# Substitutions in a minibinder against polyhydroxyalkanoic acid synthase

The target is polyhydroxyalkanoic acid synthase from Sphingopyxis.

Target sequence: MPSVRIAHDLPRAEVRRRMAARADDLVKLIPGGLGRVEHRWEHEDRMDFVIHAMGHSIASTAMVEDAALVIDFDLPAGLGFVRPMIEGIIRQAGDKLLLEKR

Starting binder: MEELIEEYIRMFASGKATMKESEKLARKMEKRIKEEEREGKLSEETRRRAEFVINLGRNFLRRVNEIFPDD

Folding the sequences together gives this model.
């Protein structure tokens, strides 16, 4: 199962705050501008979300750990070729989120 | 054409893609698409893959720079 780990040195509560504050902004990273993201906190440290864009649905989870933000995702059939690109995109956005000063 | 697609993917896979470098490569890819179509050398699958990654990368960088503008 592919996952992206984005290291951080923040308290879990701060990571949760940044994710909550930016959730709607982060979903706008989806191509086409009309992609829908349905998201839900399943636990205080786990957000489940589904990204609907360009005829595809991507089921994902974001988990807040003590030293990392861990993002797992499933790619539908036919999108395997962009897996490294999507991982890099997630890492770049996550780095900006977690390295941003308050 | 496949080499350019792979190069574009690697650029974003690094996690450090920039607007300038990605746009340079995207325009090169668009030019190559037109050349290969004119010569009858471009499959529809390869075209769709190229257009998909170009869209993905352009939308990502435009949006991330809007969200985090002080880089």
């Amino acid at each position: 199962m592919p996952s992206v780990r984005i290291a951080h040195d923040l308290p879990r509560a701060e990571v949760r705050r940044r994710m909550a504050a930016r959730a709607d902004d982060l979903v706008k990273l989806i191509p086409g501008g009309l992609g829908r993201v349905e998201h839900r906190w399943e636990h205080e440290d786990r957000m489940d979300f589904v990204i609907h864009a360009m005829g595809h649905s991507i089921a994902s989870t974001a988990m807040v750990e003590d030293a990392a933000l861990v993002i797992d995702f499933d790619l539908p059939a036919g999108l395997g070729f962009v897996r490294p690109m999507i991982e890099g995109i997630i890492r770049q956005a996550g780095d900006k989120l977690l390295l941003e000063k308050r | 054409m496949e080499e350019l697609i792979e190069e574009y993917i690697r650029m974003f896979a690094s996690g450090k893609a920039t607007m300038k470098e990605s746009e340079k490569l995207a325009r090169k890819m668009e030019k190559r698409i037109k050349e290969e179509e004119r010569e009858g050398k471009l499959s529809e699958e390869t075209r769709r893959r190229a257009e998909f990654v170009i869209n993905l990368g352009r939308n990502f960088l435009r949006r991330v720079n809007e969200i985090f503008p002080d880089d």

Every structure and binding outcome here is a computed prediction, not a measurement.

## I9V/A13G/L56F

In the starting binder, our first reference, I9 rests on target F81, P84 and M85, A13 on target P84, and L56 on target P31, M85 and I89. With I9V/A13G/L56F, predicted binding is essentially unaffected.

F56 adds target I86, while V9 loses target F81 and G13 only grazes the surface. Gains and losses may cancel, and the reference stays.

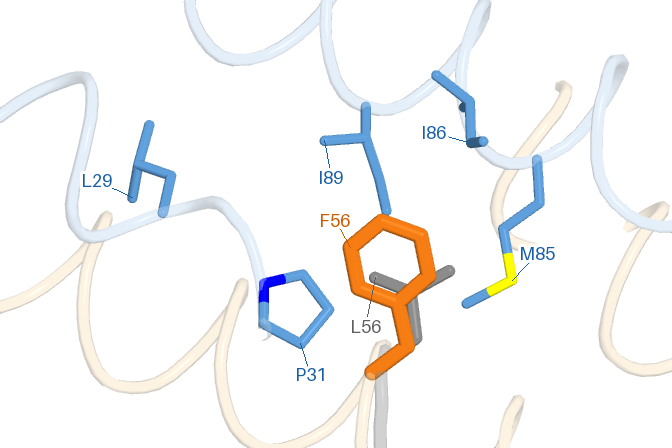
L56F near target P31, M85, I86 and I89, with the old side chain gray, the new one orange and target residues blue. The close-ups each come from a single predicted structure, whose polar contacts are dashed; the text counts only contacts that most of the models share.

## F60Y

Binder F60 lies against target I89 and Q92. Applied to the reference, F60Y is predicted to be roughly binding-neutral.

Y60 keeps both contacts, reaches target L29, and hydrogen-bonds to target Q92 and the I89 backbone. These bonds may only repay the cost of stripping water from the hydroxyl.

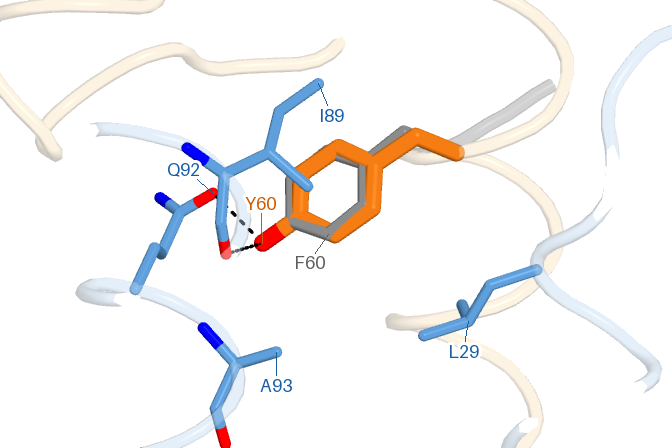
F60Y beside target L29, I89, Q92 and A93.

## R49Q/E66R/D70N

Binder R49 touches target F81, whereas E66 and D70 have no lasting partner across the interface. Note that R49Q/E66R/D70N leaves predicted affinity about as it is.

Q49 still meets target F81, and the other two positions remain unengaged. The F81 contact apparently needs no positive charge.

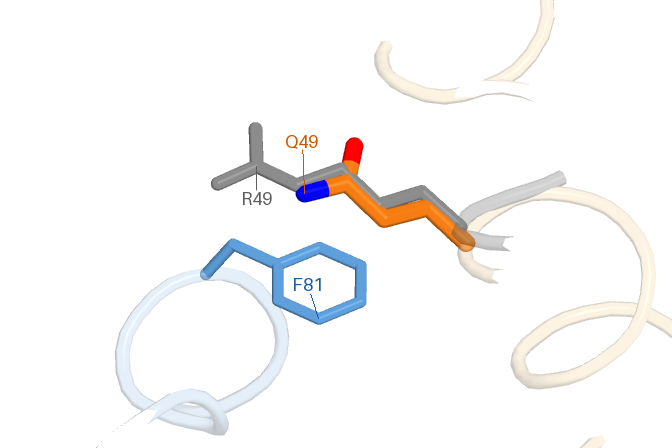
R49Q next to target F81.

## Y8R/I9V/I67L

Binder Y8 contacts target M85, I9 covers target F81, P84 and M85, and I67 meets target R22, D25 and L29. For Y8R/I9V/I67L, binding is expected to stay level with the reference.

R8 disengages, suggesting that the tyrosine contributes little. V9 gives up target F81, which binder I5 picks up. L67 retains target D25 and L29, and its backbone hydrogen-bonds to target R22.

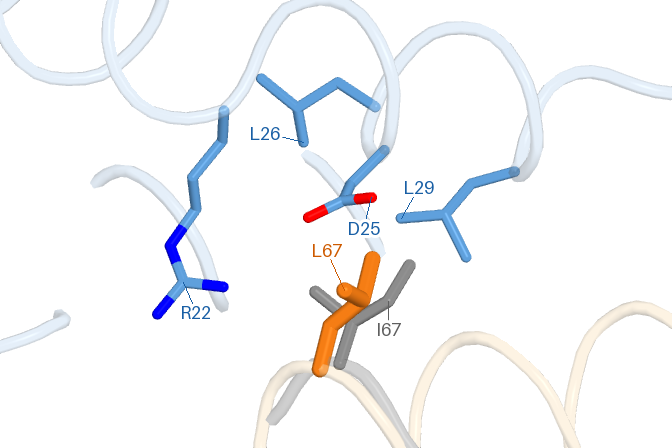
I67L among target R22, D25, L26 and L29.

## F12S/R49K/V53I

Binder F12, in helix 1, covers target M85 and I89. In helix 3, R49 meets target F81, and V53 meets target F81 and M85. With F12S/R49K/V53I, predicted binding suffers.

K49 keeps its contact and I53 adds target V82, but S12 loses target I89 and binder I9 leaves target M85. Removing an aromatic ring from a hydrophobic patch is the likeliest cause, though that change is not isolated.

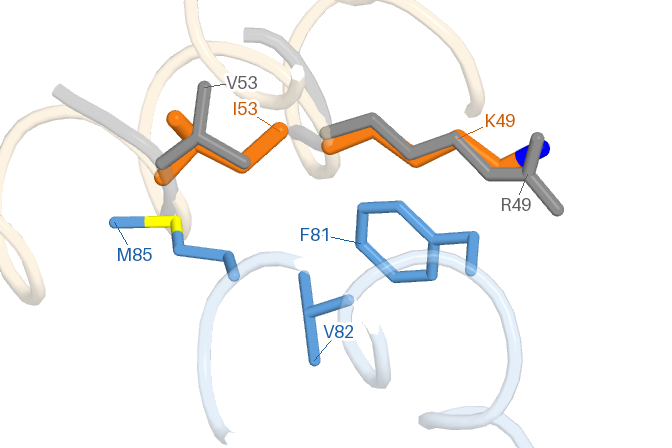
V53I and R49K facing target F81, V82 and M85.

## R63E

Binder R63 lies along target K28 and L29, hydrogen-bonding to the K28 backbone. Applied to the reference, R63E is about neutral for modelled binding.

E63 loses the bond and only brushes those residues, while binder D70 gains a salt bridge to target K96, possibly compensating. The starting design remains the reference.

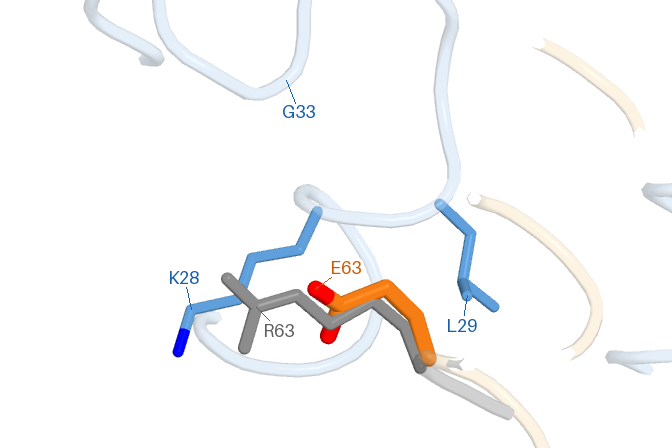
R63E near target K28, L29 and G33.

## I9L/A13N/R49D

Binder I9 spans target F81, P84 and M85, sharing P84 with binder A13 and F81 with binder R49. As for I9L/A13N/R49D, it leaves computed affinity much the same.

L9 trades target P84 for V82, N13 hydrogen-bonds to the target P84 backbone, and D49 still touches target F81. These positions seem to tolerate some variety.

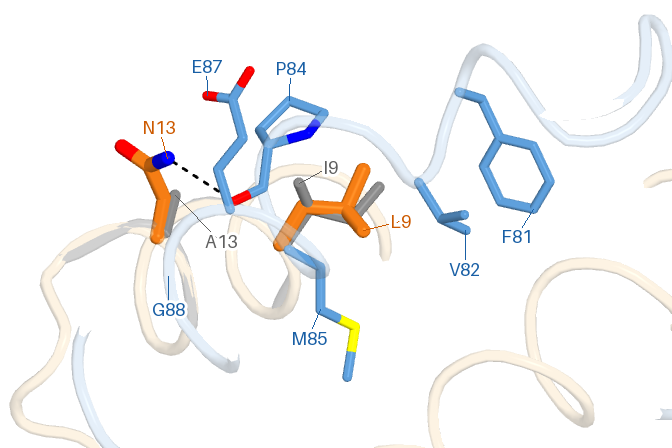
I9L and A13N along target F81, V82, P84 and M85.

## K16R/V64I/I67L

Binder loop residue K16 grazes target Q92, V64 rests on target K96, and I67 meets target R22, D25 and L29. Once K16R/V64I/I67L is made, binding is expected to roughly match the reference.

R16 stays peripheral, and I64 adds target A93. L67 gains a backbone hydrogen bond to target R22 but loses target L29. These conservative substitutions seem to exchange contacts of similar worth.

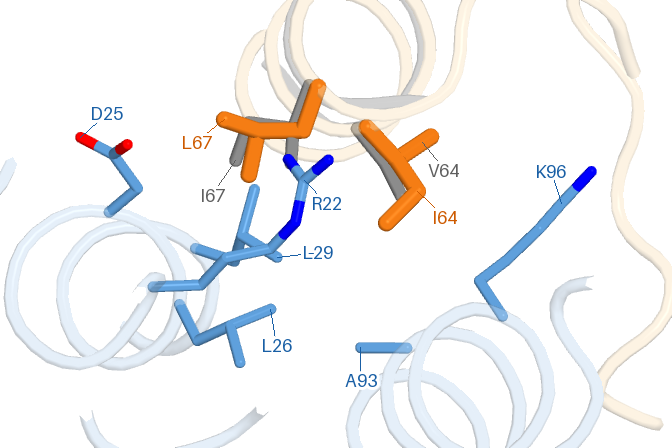
I67L and V64I with target R22, D25, L29, A93 and K96.

## I9V

This mutant shortens only binder I9, which contacts target F81, P84 and M85. In the case of I9V, predicted binding is largely unaffected.

V9 keeps target P84 and M85 but no longer reaches F81, so that particular contact appears dispensable.

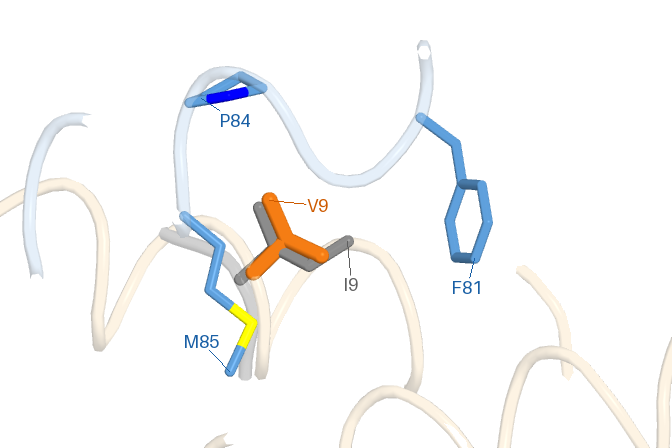
I9V opposite target F81, P84 and M85.

## I9V/R49Q/N59H

Binder I9 and R49 meet the target helix around F81, while binder N59 touches P31 in a target loop. Applied to the reference, I9V/R49Q/N59H makes little predicted difference to binding.

H59 adds target L29 and a hydrogen bond to the target K28 backbone. V9 again loses target F81, which Q49 retains. The extra contacts seem insufficient in this setting, and the mutant is not kept.

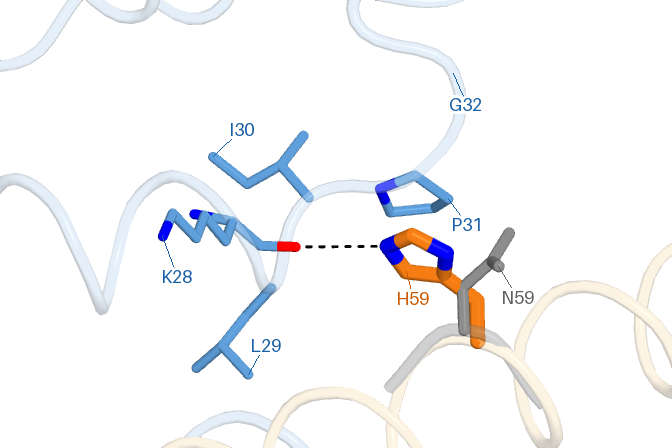
N59H beside target K28, L29, I30 and P31.

## L56F/N59H/D71N

Binder L56 contacts target P31, M85 and I89, N59 touches target P31, and the terminal D71 forms a salt bridge with target K96. Note that L56F/N59H/D71N improves predicted affinity and becomes the reference.

F56 exchanges target M85 for I86. H59 fits against target L29, I30 and P31, hydrogen-bonding to the K28 and I30 backbones. N71 loses the salt bridge, and binder F52 leaves target M54. Both L56F and N59H appear in earlier neutral mutants, so these neighbors, one helical turn apart, may work together, although D71N could also contribute.

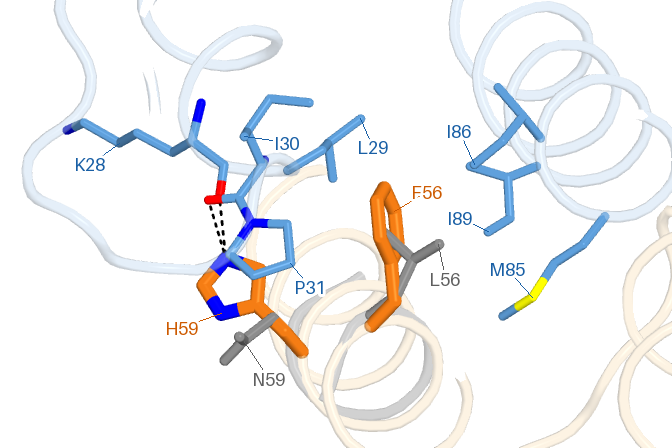
L56F and N59H with target K28, I30, P31, I86 and I89.

## I5A/F12Y/H59F

Binder I5 skims target F81, F12 covers target M85 and I89, and H59 bonds to the target backbone at K28 and I30. For I5A/F12Y/H59F, binding is expected to decrease sharply relative to the reference.

A5 disengages, Y12 keeps both partners, and binder F68 loses target E100. F59 touches target I30 and P31, but its ring cannot make histidine's hydrogen bonds. That loss is a plausible cause, though the added hydroxyl at position 12 may also cost something.

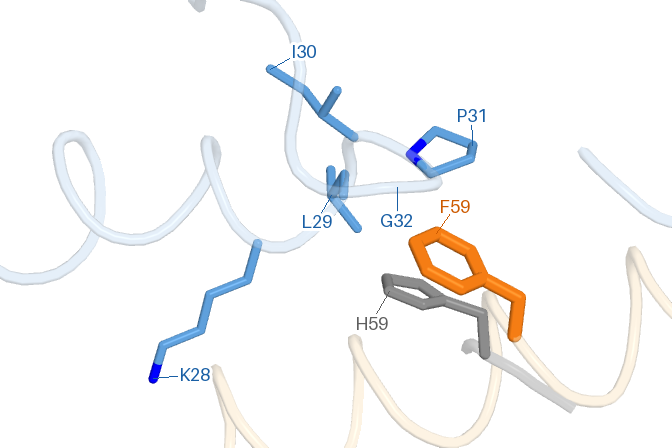
H59F near target K28, L29, I30 and P31.

## R49Q/H59N/V64Y

Binder R49 touches target F81, H59 engages target K28 through P31, and V64 now contacts target L29 and K96. With R49Q/H59N/V64Y, modelled binding suffers.

N59 retains only target P31, and Y64 leaves target L29 to lie on Q92, A93 and K96. Q49 keeps its contact and is tolerated in earlier mutants, so the lost histidine bonds or the bulky tyrosine are likelier causes.

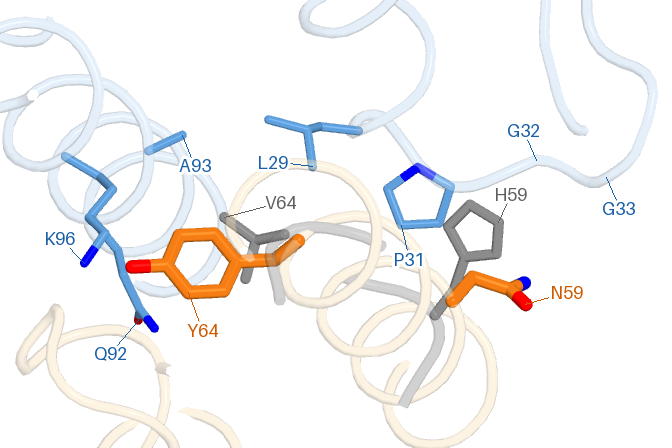
H59N and V64Y with target L29, P31, Q92, A93 and K96.

## K16L/G57Y/H59M

Binder K16 and G57 lightly brush target Q92 and M85, respectively, while H59 bonds to the target backbone. Applied to the reference, K16L/G57Y/H59M is predicted to strongly disfavor binding.

Neither L16 nor Y57 holds a contact, and M59 meets target P31 and L34 without hydrogen bonds. The binder shifts, and its losses include the A17 bond to target Q92 and the F56 contact with target P31. A tyrosine crowded into glycine's space, the missing histidine, or both could be responsible.

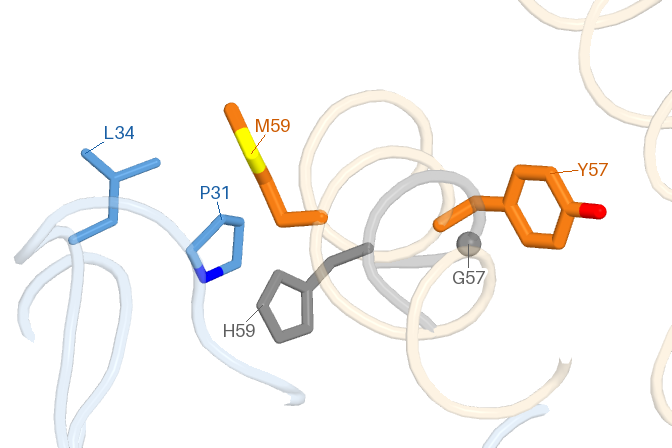
H59M and G57Y with target P31 and L34, the old binder superimposed on the new pose.

## R63E, revisited

In the current reference, binder R63 lies against target K28 and L29, its positive charge close to that of K28. Here R63E improves predicted affinity and is carried forward.

E63 keeps both contacts, and binder V64 gains target A93. Relief of charge repulsion is the likely reason. In the starting design, R63 has a hydrogen bond to the target K28 backbone to lose, which may explain the neutral result there. Now H59 bonds to that backbone instead.

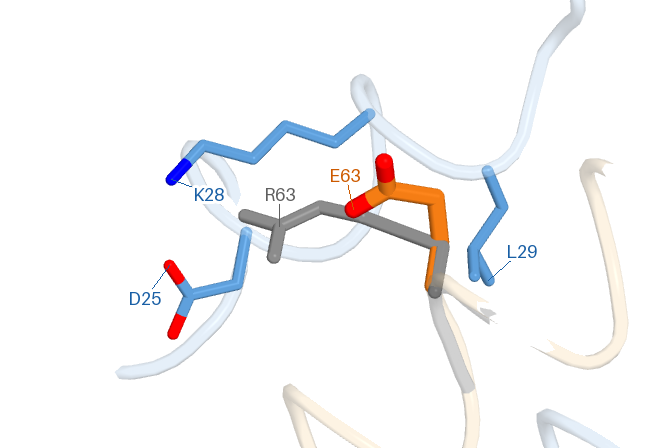
R63E near target D25, K28 and L29.

## A13N/V53M/F60L

Binder A13 touches target P84, V53 meets target F81 and M85, and F60 sits among target L29, I89, Q92 and A93. Once A13N/V53M/F60L is made, binding is expected to fall far below the reference.

L60 reaches only target I89. M53 keeps its partners and N13 gains hydrogen bonds, but binder I9 loses target F81 and M85, and F56 loses target I89. The missing ring probably leaves its site underfilled, although the longer M53 may also disturb its neighbors.

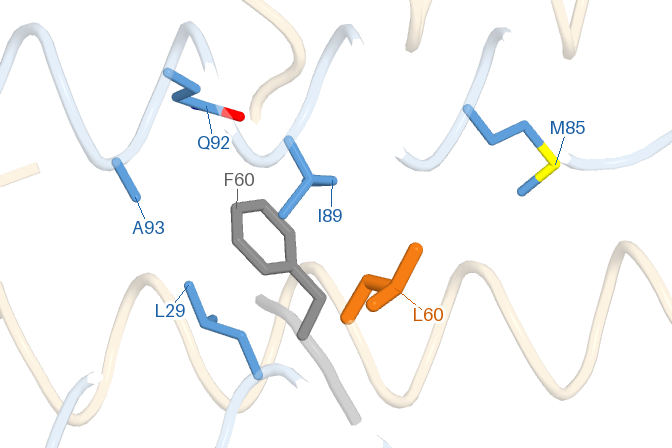
F60L among target L29, M85, I89, Q92 and A93.

## The final design and what the target wants

The best design is L56F/N59H/R63E/D71N, predicted to bind far better than the start.

Final sequence: MEELIEEYIRMFASGKATMKESEKLARKMEKRIKEEEREGKLSEETRRRAEFVINFGRHFLREVNEIFPDN

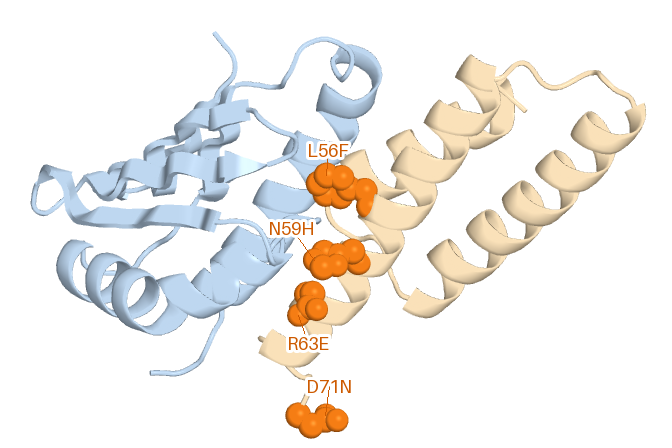
The final complex, with the target pale blue, the binder pale orange and side chains changed from the start as orange spheres.

The predictions favor a hydrophobic face against target F81, V82, M85, I86 and I89, supplied by binder I9 and F12 in helix 1 and F52, V53, F56 and F60 in helix 3. Aromatic rings appear to suit positions 12, 56 and 60, with tyrosine tolerated at 60. Binder V64, I67 and F68 extend this face toward target R22, L29 and K96. F52 and F68 are never varied, so their importance is inferred from contacts alone.

Beside target K28 through P31, the favored combination is F56, a histidine at 59 that bonds to the target backbone, and glutamate rather than arginine at 63. Binder position 9 accepts other aliphatic residues, and 49 seems indifferent to charge.

The predictions argue against shrinking binder F12 or F60, replacing H59, or placing tyrosine at 57 or 64, although each warning rests on mutants with several substitutions. Extra hydrogen bonds alone do not ensure better predicted binding, and their value appears to depend on the packing and charges around them.